# Substitutions in an antibody Fv against a Methylococcales metal-binding domain-containing protein

The target was a metal-binding domain-containing protein from Methylococcales, possibly a single domain of it: MDTEPRVCDLCSLPVIPPGFSLNTTSGLKVFCCEGCEGIYAMLHEADILPEAGPARAGSPDLPLSSDDR

The starting Fv, with its heavy chain (HC) and light chain (LC) each numbered sequentially: VH: EVQLVESGGGLVQPGGSLRLSCAASGFTSSPAILNWVRQAPGKGLEWVSYILFGGGRTYYADSVKGRFTISRDNAKNSLYLQMNSLRAEDTAVYYCARRQLSEEEEGGLSLEEYWGQGTLVTVSS VL: DIVMTQSPLSLPVTPGEPASISCRSSQSLLTSNGINLIDWYLQKPGQSPQLLIYLGFNRASGVPDRFSGSGSGTDFTLKISRVEAEDVGVYYCMQFKKGITFGQGTRLEIK

This is the structural model for those sequences.
Amino acid sequence: MDTEPRVCDLCSLPVIPPGFSLNTTSGLKVFCCEGCEGIYAMLHEADILPEAGPARAGSPDLPLSSDDR
Amino acid sequence: EVQLVESGGGLVQPGGSLRLSCAASGFTSSPAILNWVRQAPGKGLEWVSYILFGGGRTYYADSVKGRFTISRDNAKNSLYLQMNSLRAEDTAVYYCARRQLSEEEEGGLSLEEYWGQGTLVTVSS
Amino acid sequence: DIVMTQSPLSLPVTPGEPASISCRSSQSLLTSNGINLIDWYLQKPGQSPQLLIYLGFNRASGVPDRFSGSGSGTDFTLKISRVEAEDVGVYYCMQFKKGITFGQGTRLEIK
């Protein structure tokens, strides 16, 4: 129970669950809105890893099918 | 020379299906955010869907959820829109658009955005 | 859903005169780092839309400096300091904070 609240990796506003997330070569990035996710994706596209499923629901990555590779 | 070319539009009956394609050429960098935007005859712009390059994350307008599927093929540098269960209100010119954003040396942001010419989809019995 | 409301919807302008187009969003588009998640587009007659202003106030490549964007939060303005004949068309604001929503469009015409 030592987990701190996450802040948006683009704008530093608090991320209200479920939030938005992208898996990257430097770890999980979280965002407060679609717009911040999109800006981050455009700026750091080389670092973004393929998704295993619809983790967009804002939860930490859930075990989902990996067939979308 | 940078270019986006849509294809696959045409006349289809209600309940039918079409697959739109958008071929990109002349780009030297990875894609960023790829969009489908439509415009009914004489009407304004309506966003349909977009896909993030990184991770393949997709988003849809409520009016098309469950009926339309956006996808991409990076090897062919192409964007697709599979349209199923078509309705009369889907009649529109469909544009693809590509958004790229980068940081400039001085810390500013630079956005480039490219649009195709559009392809007409007519849904009529 | 974020609603984008433009005014006026029709804007006749004498060449050489300024023009101003308002766009209001139903929710704030501002991020904490000072970025507003709004773009402006022009669709000239018979053409595809083209980006004019991105992230509130930045001119897209090739856009003349007579075009400027301003505003923050929920209220945004596109200004043309001196309208030219080539500026005729329909102007749209667009938000991308939550989904993507365009305004209704403002038709600029030379009178």

All structures and binding effects here are computed estimates that experiments would have to confirm.

## Trial 1: HC I33→V and HC Y59→F

After HC I33→V and HC Y59→F, the binder was predicted to show a loss in affinity relative to the starting design, which was retained. HC I33, in CDR-H1, had packed against the target's helical G38 and M42. HC Y59, in CDR-H2, had rested on target E34 and hydrogen-bonded to E37. Valine shortens the first side chain, and phenylalanine removes the second's hydroxyl. Either could have mattered, but the variant could not be placed reliably.

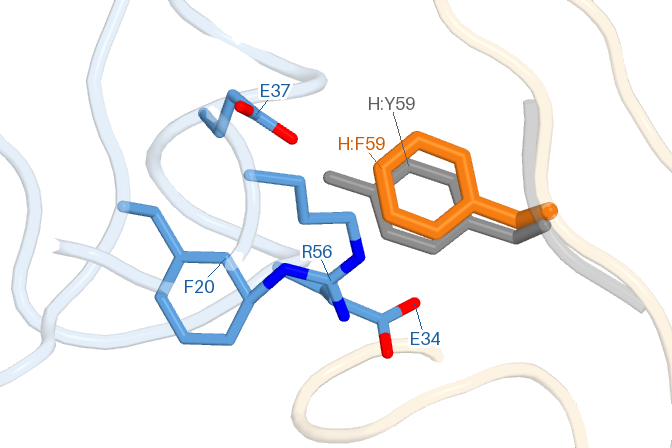
HC Y59→F, laid onto the earlier design's pose near target F20, E34 and E37, with the old side chain gray, the new one orange and target residues blue. Only one of the repeated predictions is pictured each time, with dashes for its possible hydrogen bonds; a bond that most other predictions lack is treated as absent in the text.

## Trial 2: LC L37→F

Variant LC L37→F gave predicted affinity on a par with the starting design and was not kept. In CDR-L1, the leucine had packed on target G35, whereas the larger ring also reached C33, C36 and I39. The pose shifted, bringing HC P31 against target E45 and taking HC A32 off M42. Gains in one place may have been offset in another.

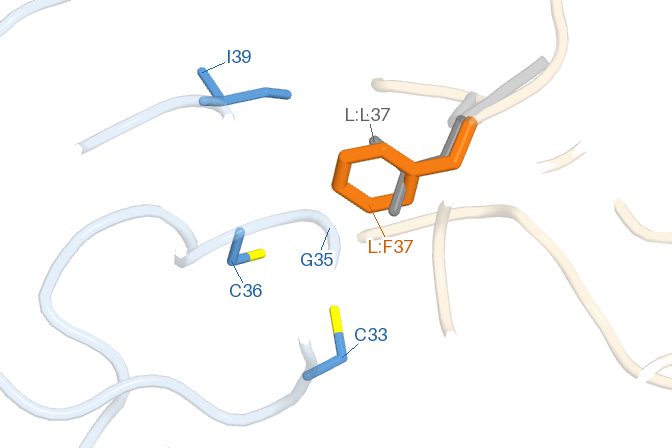
LC L37→F with target C33, G35, C36 and I39.

## Trial 3: LC K97→R

Per the model, binding after LC K97→R moved neither up nor down, so lysine stayed. Both residues at this CDR-L3 position packed on target C33 and made backbone-to-backbone hydrogen bonds with E34 and G35. Such bonds need no particular side chain, which probably explained the tolerance. The pose shifted and HC Y59 gained packing on target E37, without evident benefit.

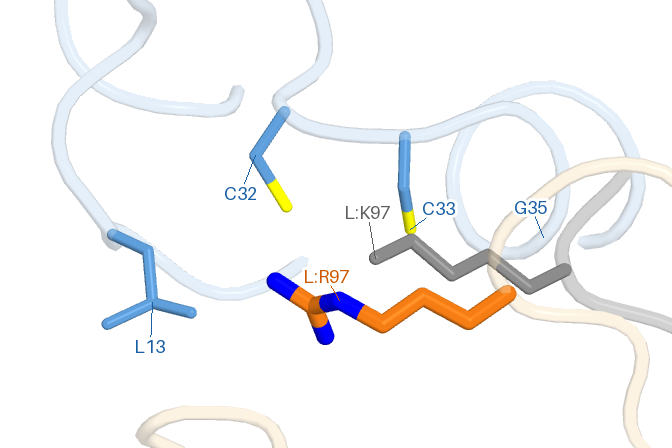
LC K97→R with target L13, C32, C33 and G35.

## Trial 4: HC P31→S

After HC P31→S, the predicted affinity matched that of the starting design, and the substitution was dropped. The proline in CDR-H1 had only grazed target E45, so there was presumably little contact to lose. The serine variant's position on the target was too uncertain to show what replaced it.

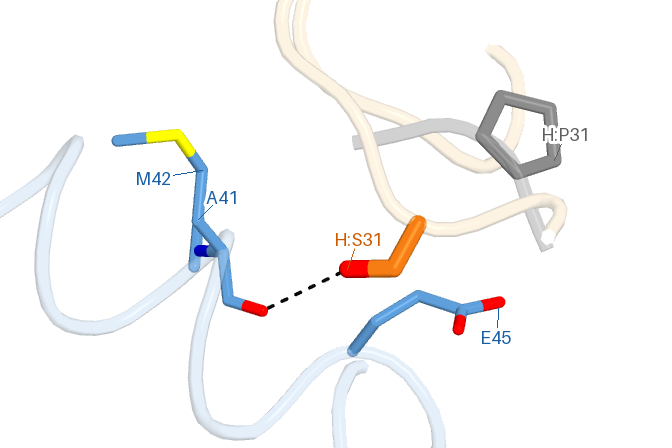
HC P31→S with target A41, M42 and E45.

## Trial 5: HC P31→A and HC Y50→W

The variant combining HC P31→A and HC Y50→W showed a predicted affinity loss and was discarded. While HC P31 had been peripheral, HC Y50 in CDR-H2 had hydrogen-bonded to target E34. Tryptophan is bulkier and lacks tyrosine's hydroxyl, making it the likelier cause, given that serine had been tolerated at HC position 31. Neither substitution was isolated, however, and no dependable pose emerged.

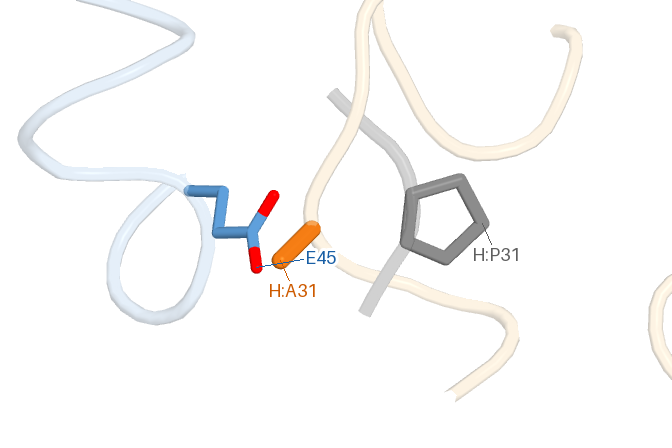
HC P31→A, laid onto the earlier design's pose near target E45.

## Trial 6: LC G99→D

Modelled binding after LC G99→D moved in neither direction, and glycine was retained. This CDR-L3 residue had hydrogen-bonded to target E34 through its backbone. Aspartate could in principle preserve that bond, though it would bring a negative charge near a glutamate. The predicted complex was too uncertain to settle either point.

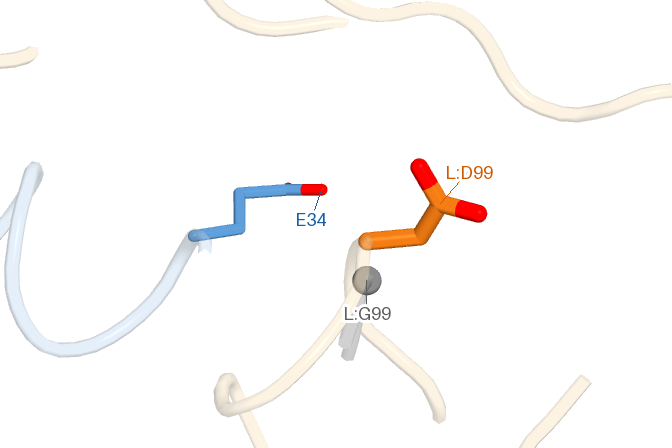
LC G99→D with target E34.

## Trial 7: HC L52→P and HC S102→G

After HC L52→P and HC S102→G, the binder was expected to have lower affinity than the starting design, which remained the best design so far. HC L52 in CDR-H2 had packed on target E37 and A41, while HC S102 in CDR-H3 had merely brushed L43. Proline has less reach and restricts the backbone, and glycine loosens it. Either loop might have been disturbed, but without a trustworthy pose the cause stayed open.

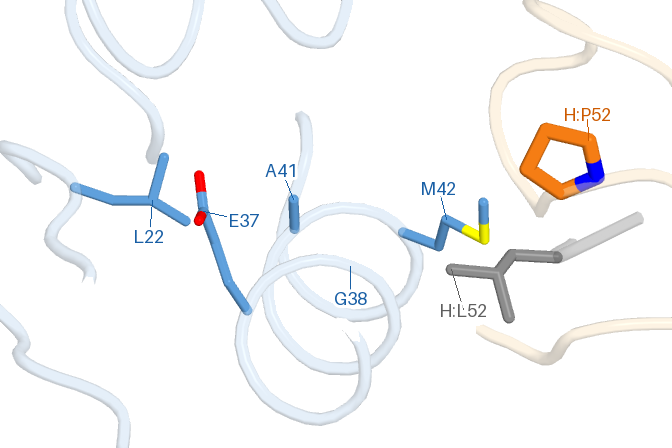
HC L52→P with target L22, E37, G38, A41 and M42.

## Trial 8: HC R57→K and LC K98→H

The variant with HC R57→K and LC K98→H showed a predicted affinity gain and became the best design so far. In CDR-H2, the arginine had hydrogen-bonded to the backbone of target S21 and formed salt bridges with E37 and E51. Lysine kept the S21 bond and the E37 bridge, and its packing moved from E51 to E37, so a positive charge still met this acidic patch.

In CDR-L3, LC K98 had scarcely reached target E34, whereas histidine packed on C33. HC Y59 also gained packing on target F20 and E37. A closer fit may have outweighed the lost E51 bridge, but neither substitution could be credited alone.

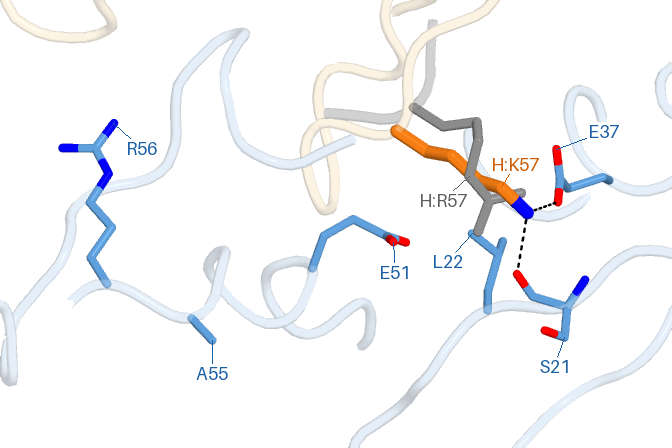
HC R57→K with target S21, L22, E37 and E51.

## Trial 9: HC K57→Y and LC F96→Y

Per the model, binding after HC K57→Y and LC F96→Y moved sharply downward from the best design so far, and both were rejected. Tyrosine at HC position 57 could not replace lysine's salt bridge to target E37. LC F96, in CDR-L3, had packed on target G35 and I39 while bonding backbone to backbone with G35, so the added hydroxyl may have crowded a nonpolar contact. Both explanations remained tentative because the variant had no reliable placement.

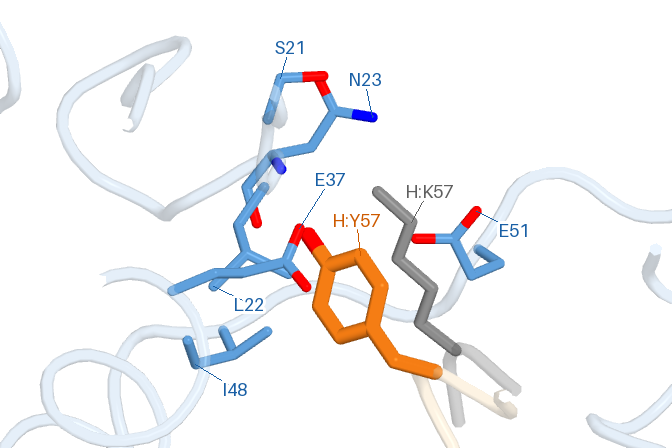
HC K57→Y, laid onto the earlier design's pose near target S21, E37 and E51.

## Trial 10: LC S32→I

After LC S32→I, the binder showed predicted parity in affinity with the best design so far, which stood. The CDR-L1 serine had hydrogen-bonded to the backbone of target C11 and packed on L13. Isoleucine lost the bond but packed on both residues. Nonpolar contact with this target loop apparently compensated for the polar one.

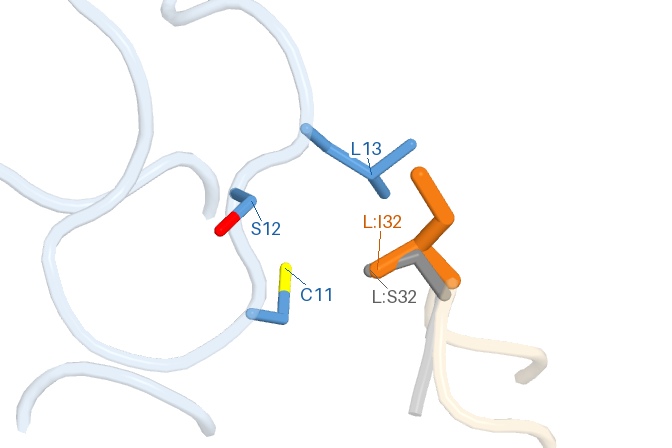
LC S32→I with target C11, S12 and L13.

## Trial 11: HC I33→V

Variant HC I33→V, now tested alone, gave a predicted affinity loss and was not adopted. Valine still packed on target M42 but no longer reached G38, while LC T31 moved its contact from target C11 to C36. A glycine leaves a shallow hollow on a helix, and isoleucine's extra carbon probably helped fill it. This substitution could therefore have contributed to the loss in trial 1.

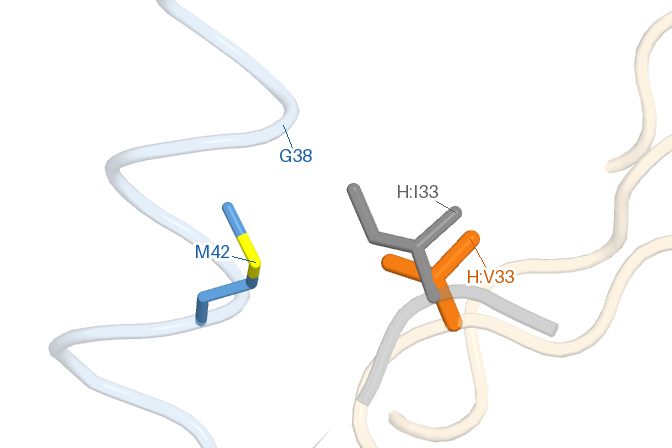
HC I33→V with target G38 and M42.

## Trial 12: HC G56→A

Computed binding after HC G56→A moved downward relative to the best design so far, so glycine stayed. This CDR-H2 residue had made no consistent contact with the target. Alanine lightly touched target L22, I48 and E51, and HC P31 gained packing on M42. These contacts did not explain the loss, but the loop may have needed a backbone shape that glycine adopts more easily.

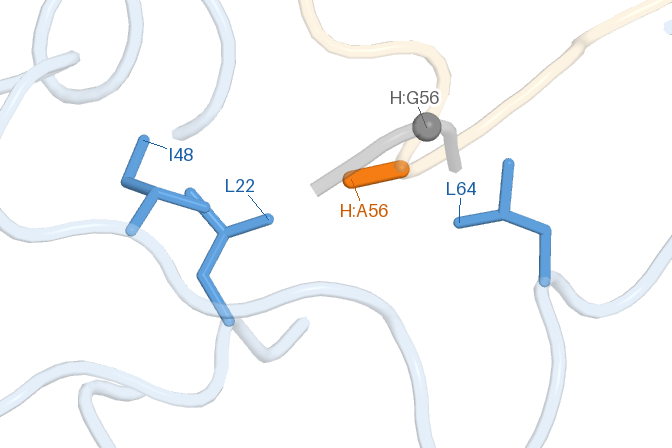
HC G56→A with target L22, I48 and L64.

## Trial 13: HC L101→I and LC H98→R

After HC L101→I and LC H98→R, predicted affinity was level with the best design so far, and neither was carried forward. In CDR-H3, isoleucine packed on target M42 and L43 just as leucine had. At LC position 98, arginine gave up histidine's packing on target C33 and only skimmed E34. That packing thus appeared dispensable, unless the two substitutions offset each other.

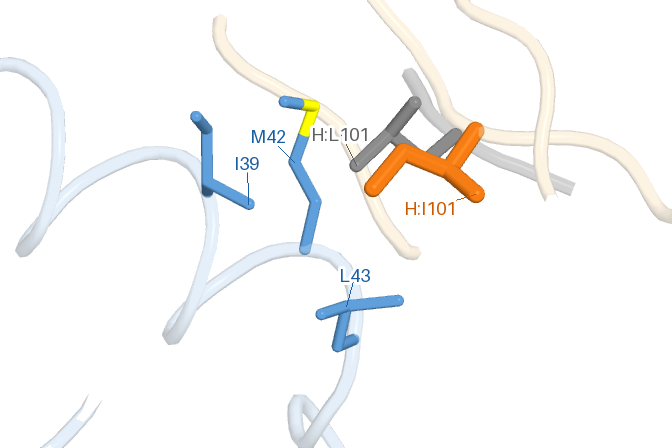
HC L101→I with target I39, M42 and L43.

## Trial 14: LC L30→V

Variant LC L30→V brought a predicted affinity gain and became the best design so far. Neither leucine nor valine at this CDR-L1 position touched the target consistently, so direct contacts offered no explanation. The smaller, branched side chain may have helped position the loop, whose neighboring residues met the target around C11.

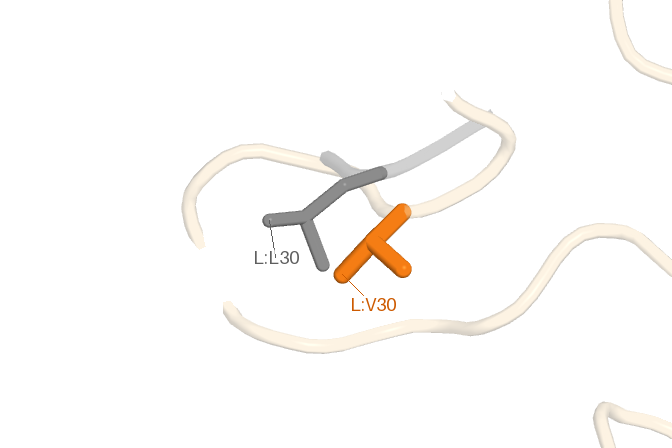
LC L30→V, with no target residue close enough to be drawn.

## Trial 15: HC L52→V and HC L101→F

Per the model, binding after HC L52→V and HC L101→F fell far below the best design so far, and the pair was discarded. HC L52 had packed on target A41, but valine made only glancing contact with L22. HC K57 also lost its packing on target E37 and E51. At HC position 101, phenylalanine kept target M42 and L43 and added I39.

As in trial 7, a shorter residue at HC position 52 accompanied a predicted loss, suggesting that leucine's reach mattered. Crowding by the new ring was also possible.

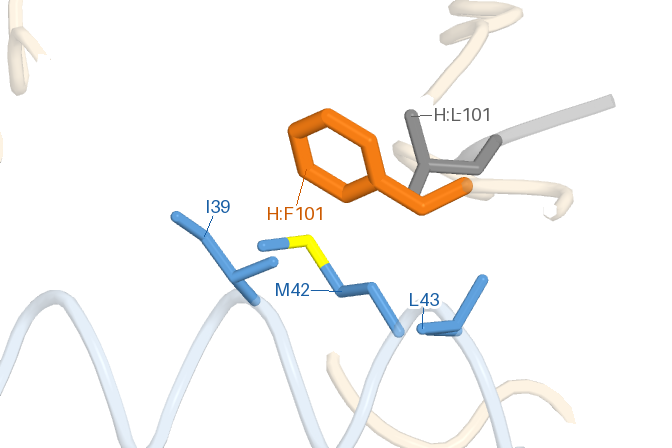
HC L101→F with target I39, M42 and L43.

## Trial 16: HC G55→S

After HC G55→S, the binder showed a predicted gain in affinity and replaced the best design so far. Serine preserved glycine's backbone-to-backbone hydrogen bond with target E51. Nearby in CDR-H2, HC L52 moved its packing from target A41 to E37, and HC F53 lost its packing on E45. The contacts gave no clear reason for the gain, though serine may have steadied the loop by limiting its flexibility.

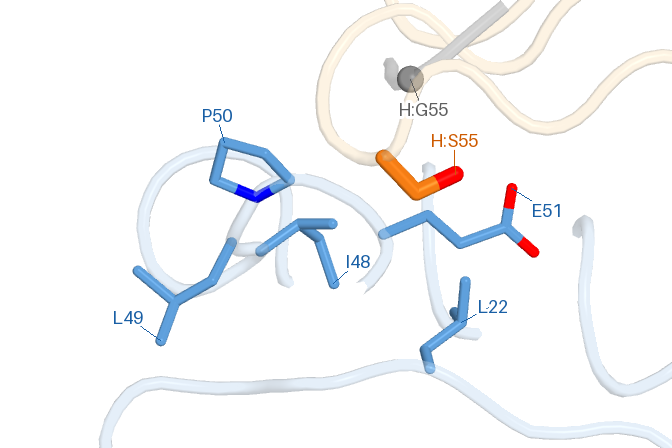
HC G55→S with target L22, I48, L49, P50 and E51.

## Trial 17: HC L101→I

Variant HC L101→I, tested alone, gave predicted affinity parity with the best design so far, and leucine was kept. Both isomers packed on target M42 and L43. In agreement with trial 13, this nonpolar patch seemed to accept either branching pattern in a side chain of this size.

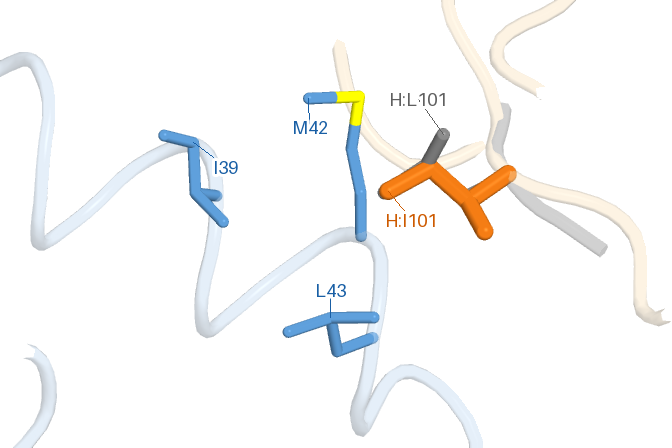
HC L101→I with target I39, M42 and L43.

## The final design and what the target favored

The best design overall came from trial 16 and carried HC G55→S, HC R57→K, LC L30→V and LC K98→H. Its predicted binding was far better than that of the starting design, and its interface was modelled with moderate confidence.

Final sequence: VH: EVQLVESGGGLVQPGGSLRLSCAASGFTSSPAILNWVRQAPGKGLEWVSYILFGSGKTYYADSVKGRFTISRDNAKNSLYLQMNSLRAEDTAVYYCARRQLSEEEEGGLSLEEYWGQGTLVTVSS VL: DIVMTQSPLSLPVTPGEPASISCRSSQSLVTSNGINLIDWYLQKPGQSPQLLIYLGFNRASGVPDRFSGSGSGTDFTLKISRVEAEDVGVYYCMQFKHGITFGQGTRLEIK

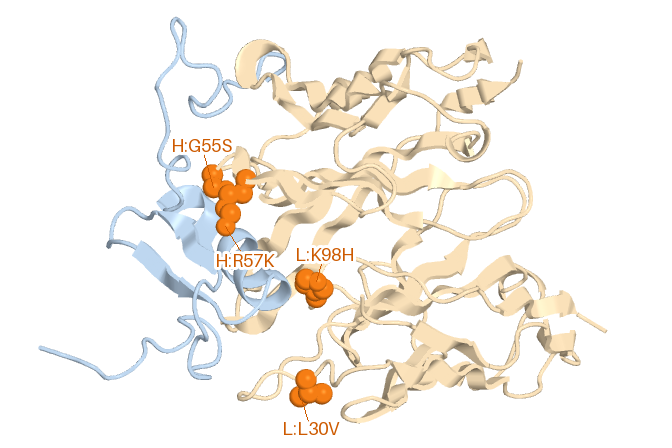
The final complex, with the target pale blue, the binder pale orange and side chains that differ from the start shown as orange spheres.

The predictions favored nonpolar packing along the target's helical face from G35 to L43. That meant isoleucine at HC position 33 over target G38 and M42, leucine or isoleucine at HC position 101 against M42 and L43, and LC F96 on G35 and I39. The acidic side of the helix paired with the tyrosines HC Y50 and HC Y59, hydrogen-bonded to target E34 and E37, and with positively charged HC K57 at E37, which HC L52 also covered.

Backbone hydrogen bonds joined LC F96, K97 and G99 to target E34 and G35, and HC S55 to target E51. The predictions preferred serine at HC position 55 and valine at LC position 30, probably for indirect reasons, and accepted serine or isoleucine at LC position 32 beside target C11 and L13.

The clearest things to avoid were shortening HC I33 and adding a side chain at HC G56. Shortening HC L52, enlarging HC L101, removing the charge of HC K57, or altering HC Y50, HC Y59 or LC F96 also accompanied predicted losses, though only in paired substitutions. Added contacts alone did not reliably improve predicted binding.